# Reshaping a minibinder's interface with a DUF4360 protein

The starting design is a 65-residue minibinder that lays two helices across the strands and loops of its target, a DUF4360 domain-containing protein from Thermomonosporaceae.

Target: MKNATRTAIAVGAALLLPTLATATAASASIDPPAADAPPVPSKVTIGVETINGSGCPAGTTKVTPSHGNTAFTVTYDKYVAWAGGGAPSTDFRKNCQLSVQVDAPEGYTYAVVGIESRGYAHLEAGATAVRRTNYYFQGNSESQTVTHTLKGPFDDDWRFADKTDTQGRIFKPCGKDRNLNINTELRVDAGDSAKSSFIAMESARGNSVYHLVWKRCD

Starting design: MTKEEKKGKKITISAIKKLFDEGAKKYSSEEVLDLAMELAKDYREYKEKGNLEKLEKKSEEILNQ

On binder helix 1, I13, I16 and F20 cover an aromatic patch formed by target Y120, F198 and W82, while binder K9 and K17 pair with target aspartates. Helix 2 rests L33 and M37 against target V80. All structures and binding effects here are computed, so they are presumably reasonable estimates rather than measurements.

## 1. D21E

Binder D21 hydrogen-bonds to target S196. What does D21E do to predicted affinity?

It leaves it about the same, so the starting sequence remains the working design. The longer glutamate finds no lasting partner and the binder shifts. New contacts, such as binder I16 against target H122, may offset the loss.

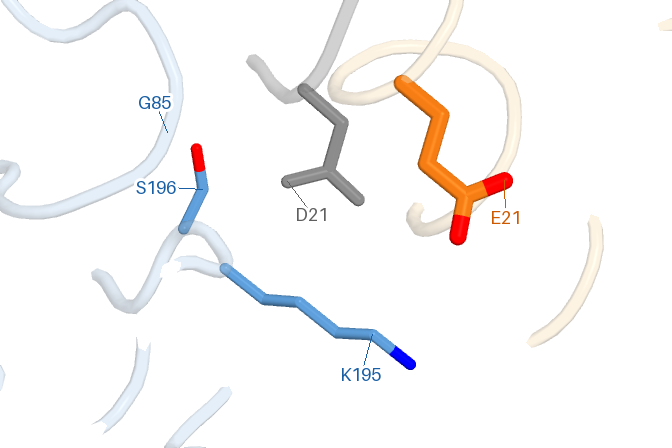
D21E near target G85, K195 and S196, with the old side chain gray, the new one orange and target residues blue. These views use one predicted model apiece and draw its polar contacts as dashes; the discussion ignores those that don't recur across predictions.

## 2. D34G

Binder D34, on helix 2, forms a salt bridge with target K78. Does D34G reduce predicted binding?

Yes, and the mutant cannot be placed reliably. Glycine removes the charge pair and may also loosen the helix.

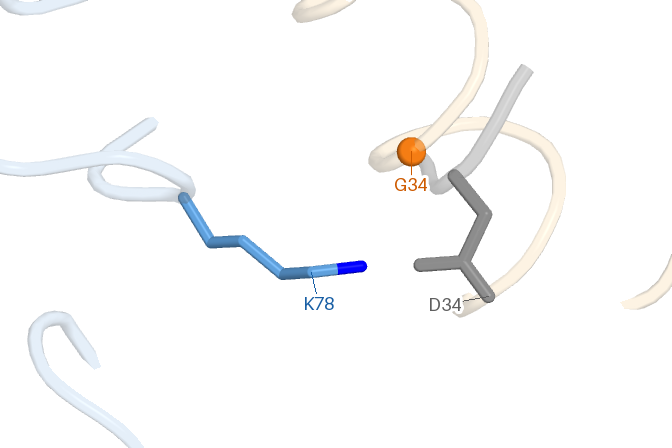
D34G beside target K78.

## 3. F20L+D21L+L33Y

Binder F20 lies against target W82 and F198, binder D21 bonds to target S196, and binder L33 touches target V80. With F20L+D21L+L33Y, is the binder expected to become less sticky?

Yes, far less, with no convincing bound arrangement. Reshaping the hydrophobic face while removing hydrogen bonds probably spoils the fit, but no one substitution can be blamed.

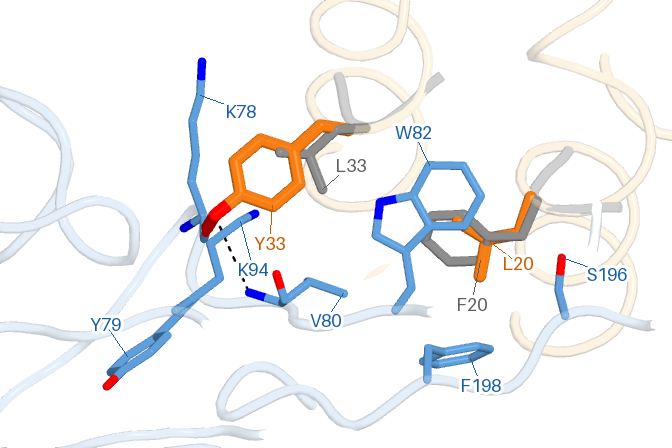
F20L and L33Y among target V80, W82, K94 and F198.

## 4. A40Y

Binder A40, on helix 2, has no consistent contact with the target. What does A40Y do to predicted affinity?

It raises it, and A40Y joins the working design. The tyrosine lies against target Y120 and E202 and hydrogen-bonds to the Y120 backbone, apparently filling space that alanine cannot reach. Binder R44 also gains a salt bridge to target D157.

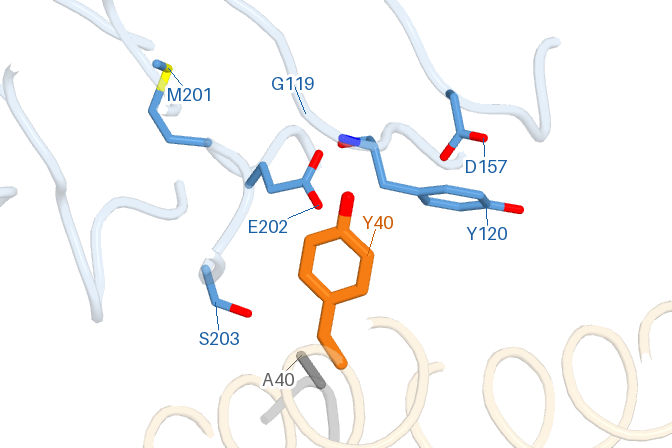
A40Y with target Y120, D157 and E202.

## 5. F20Y+Y40V+K41R

Binder F20 covers target W82 and F198, binder Y40 meets target Y120 and E202, and binder K41 makes a backbone hydrogen bond with target S203. Does F20Y+Y40V+K41R reduce modelled binding?

Yes, greatly, and no dependable pose emerges. Losing the helpful ring at position 40 is a plausible cause, though the other substitutions may contribute.

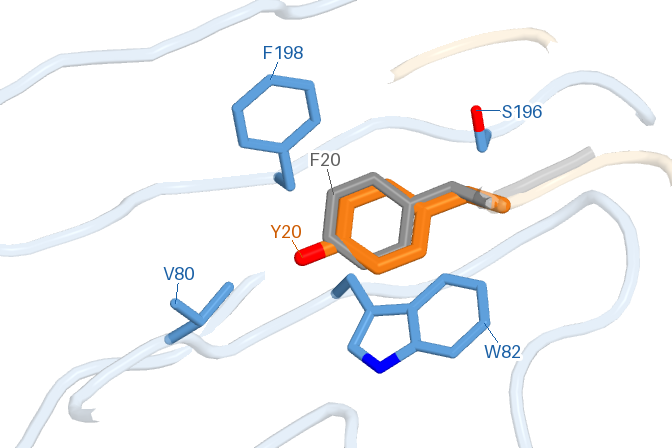
F20Y with target V80, W82, S196 and F198.

## 6. K17Q

Binder K17, on helix 1, touches target H122 and pairs with target D155. With K17Q, does the modelled binder become less sticky?

No, it becomes stickier, and K17Q is kept. Glutamine hydrogen-bonds to target H122, E124 and the S196 backbone, and rests against K195. An amide both donates and accepts hydrogen bonds, which may suit this mixed polar site better than a charge does.

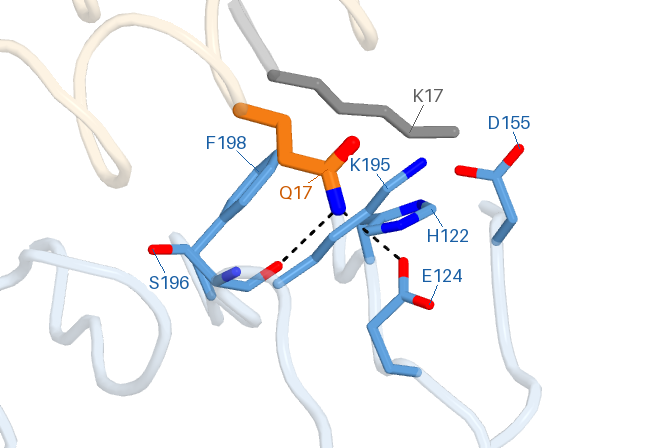
K17Q among target H122, E124, D155 and S196.

## 7. A24P

Binder A24, late in helix 1, touches target P88. What does A24P do to computed affinity?

It reduces it. Proline reaches target W82 and G86, but binder L33 loses contact with that tryptophan, and binder D21 loses a backbone hydrogen bond with target S196. In this setting, the rigid ring may disturb more than it adds.

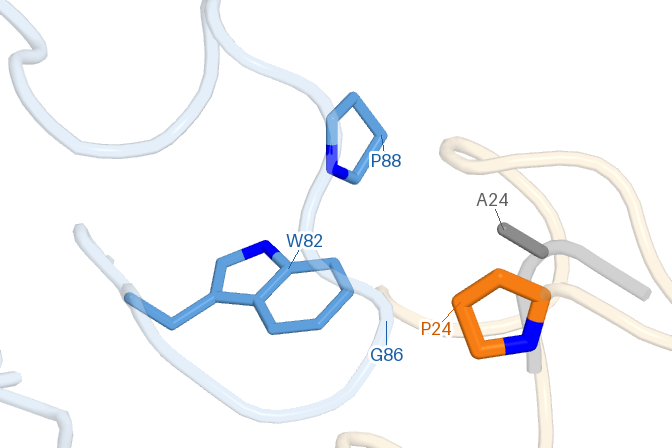
A24P beside target W82, G86 and P88.

## 8. R44D

Binder R44, on helix 2, pairs with target D157 and lies against target E202. Does R44D reduce predicted binding?

Yes, sharply, leaving the binder's placement uncertain. Aspartate is probably repelled by these acidic neighbours.

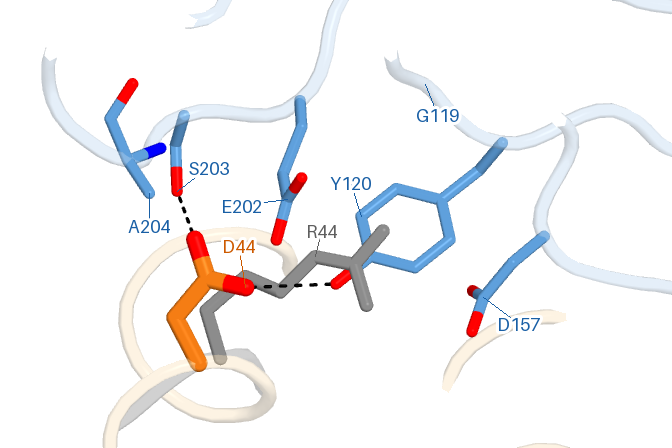
R44D near target Y120, D157 and E202.

## 9. Q17E

Binder Q17 hydrogen-bonds to target H122, E124 and S196. With Q17E, is the binder predicted to become less sticky?

Yes, much less, and it finds no trustworthy position. Glutamate has nearly the same shape but lacks the amide's hydrogen-bond donor, and its charge likely repels target E124.

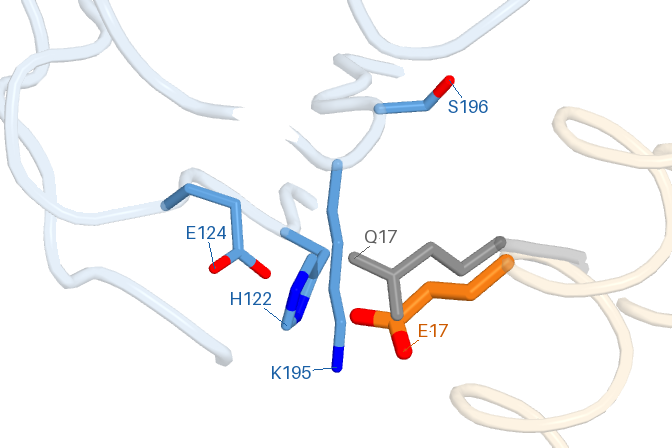
Q17E laid onto the earlier design's pose, with target H122, E124, K195 and S196.

## 10. F20Y+L33V+R44K

Binder F20 and L33 share target V80 and W82, while binder R44 pairs with target D157. What does F20Y+L33V+R44K do to predicted affinity?

It lowers it. The tyrosine keeps target W82 and F198 but loses V80, the valine trades target W82 for K78, and the lysine pairs with target E202. Looser hydrophobic packing may be responsible, though the effects cannot be separated.

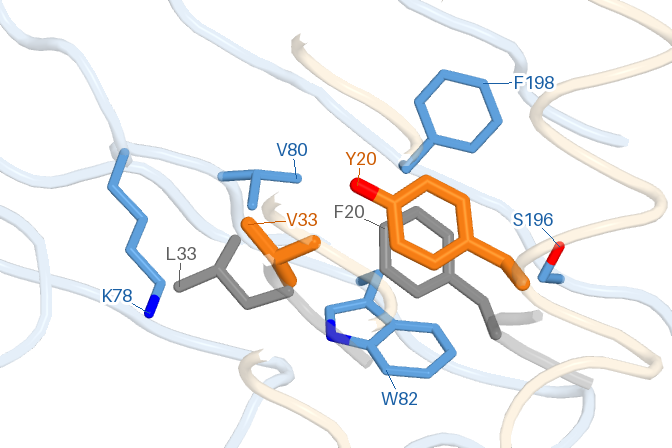
F20Y and L33V with target K78, V80, W82 and F198.

## 11. R44Y

Binder R44 still contacts target D157 and E202. Does R44Y reduce computed binding?

Yes, by a lot. Tyrosine gives up the salt bridge, yet hydrogen-bonds to target E202 and touches target R205. These contacts do not explain so large a drop.

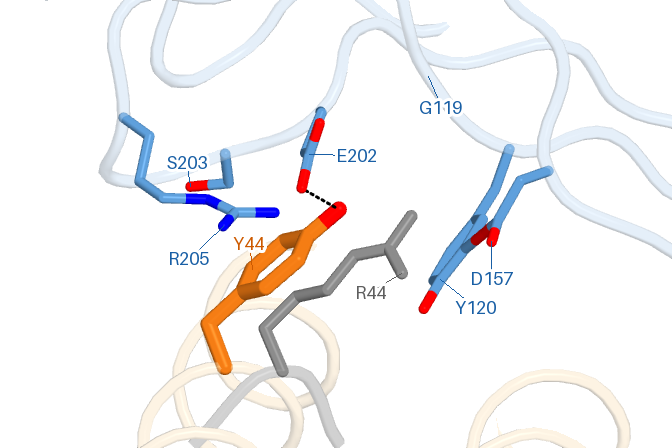
R44Y near target D157, E202 and R205.

## 12. K9E

Binder K9, on helix 1, lies along target Y120 and D155 and bonds to the D155 backbone. With K9E, is the binder expected to become less sticky?

Yes, far less. Glutamate holds no stable contact, presumably because the target's acidic run of D155, D156 and D157 pushes it away.

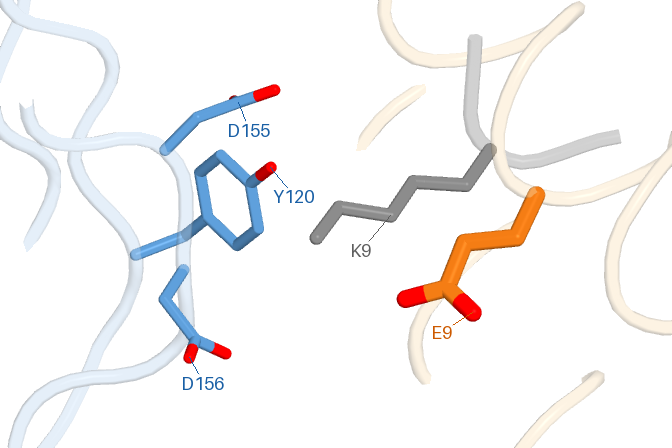
K9E beside target Y120, D155 and D156.

## 13. K9R+A24K+R44L

Binder K9 meets target Y120 and D155, binder A24 touches target P88, and binder R44 pairs with target D157. What does K9R+A24K+R44L do to modelled affinity?

It leaves it roughly unchanged, and the working design stands. In a shifted pose, the arginine adds salt bridges to target D155 and D156, the lysine bonds to the target G86 backbone, and the leucine only grazes target E202 and S203. Gains and losses may cancel.

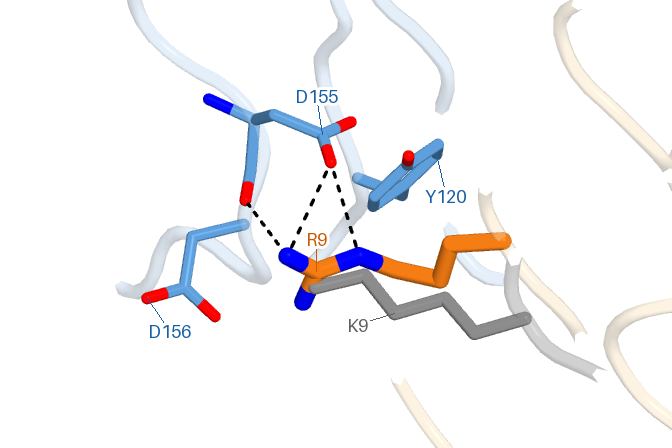
K9R beside target Y120, D155 and D156.

## 14. L33Q

Binder L33 nestles against target V80 and W82. Does L33Q reduce predicted binding?

Yes, severely. Glutamine still touches target W82 and bonds to target K94, but leaves V80, and binder D21 and A24 lose contacts with target loops. A polar amide is probably poor cover for this hydrophobic patch.

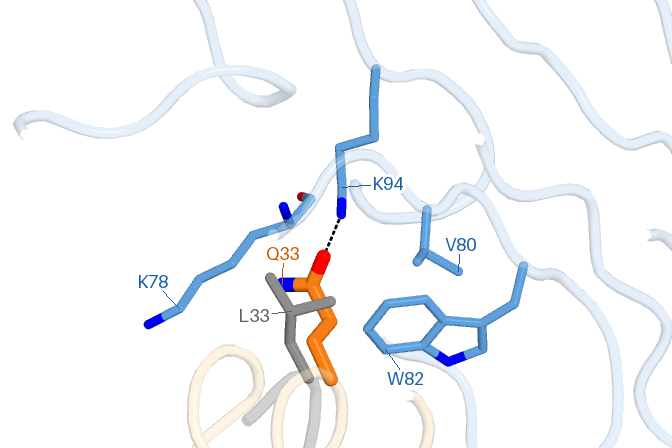
L33Q among target K78, V80, W82 and K94.

## 15. R44F

Binder R44 bridges to target D157 and leans on target E202. With R44F, does the modelled binder become less sticky?

No, it becomes stickier, and R44F enters the working design. The ring rests on target E202, while binder Y40 gains contact with target A200 and a hydrogen bond to the target M201 backbone. Better seating of Y40 may outweigh the lost salt bridge, though why tyrosine at 44 fares so differently is unclear.

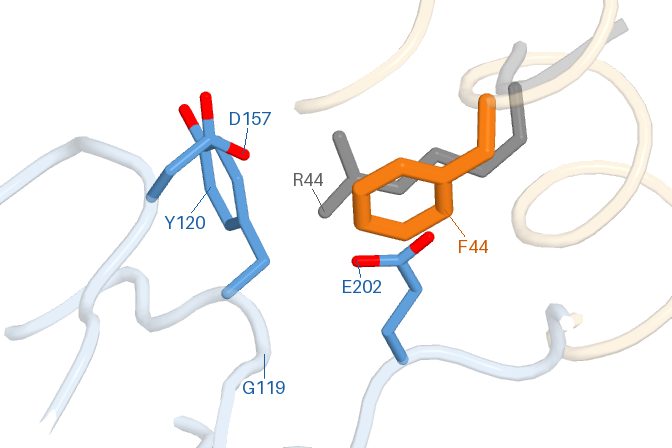
R44F near target Y120, D157 and E202.

## 16. F20M+A24P+K47G

Binder F20 covers target V80, W82 and F198, binder A24 touches target P88, and binder K47 pairs with target D157. What does F20M+A24P+K47G do to predicted affinity?

It raises it, and all three substitutions are kept. Methionine retains target W82 and F198, and proline meets target W82 and G86. Glycine has no lasting partner, but binder K9 now pairs with target D157. Since A24P alone was unfavorable earlier, flexible methionine may help accommodate it, although no mutant isolates that effect.

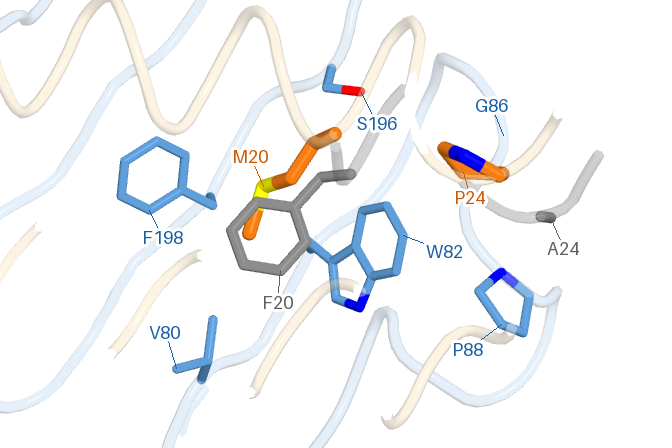
F20M and A24P with target W82, G86, P88 and F198.

## 17. F44Y

Binder F44 now rests against target R205. Does F44Y reduce predicted binding?

No, it holds about level, and the working design keeps F44. Tyrosine hydrogen-bonds to target E202 and the S203 backbone, perhaps only repaying the cost of stripping water from its hydroxyl. The contrast with R44Y suggests that the surrounding sequence matters.

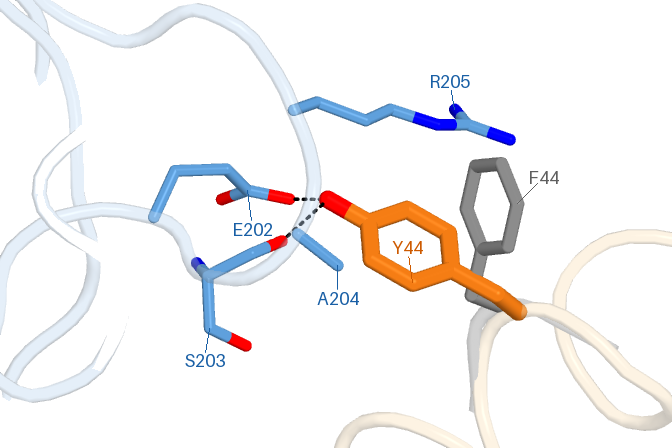
F44Y with target E202, S203, A204 and R205.

## What this target wants

The best design carries K17Q+F20M+A24P+A40Y+R44F+K47G. It is predicted to bind far better than the start, with a confidently modelled interface.

Final design: MTKEEKKGKKITISAIQKLMDEGPKKYSSEEVLDLAMELYKDYFEYGEKGNLEKLEKKSEEILNQ

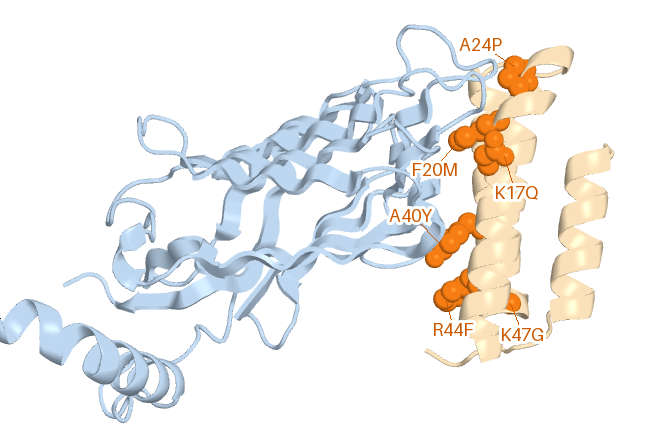
The final complex, with the target pale blue, the binder pale orange and side chains that differ from the start as orange spheres.

The predictions favor a hydrophobic center: binder I13, I16 and M20 over target Y120, F198 and W82, and binder V32, L33 and M37 around target W82 and V80. Tyrosine at binder position 40 and phenylalanine at 44 extend this surface toward target E202 and R205.

Around that center, they favor a positive residue at binder position 9 facing the target's aspartates, a neutral amide at 17 near target H122 and S196, and aspartate at 34 opposite target K78. Binder D21 bonds to target S196, though glutamate is tolerated there.

They disfavor acidic residues at binder positions 9, 17 and 44, glutamine at 33 and glycine at 34. Proline at 24 and tyrosine at 44 appear to depend on context, so each is best judged together with its neighbours.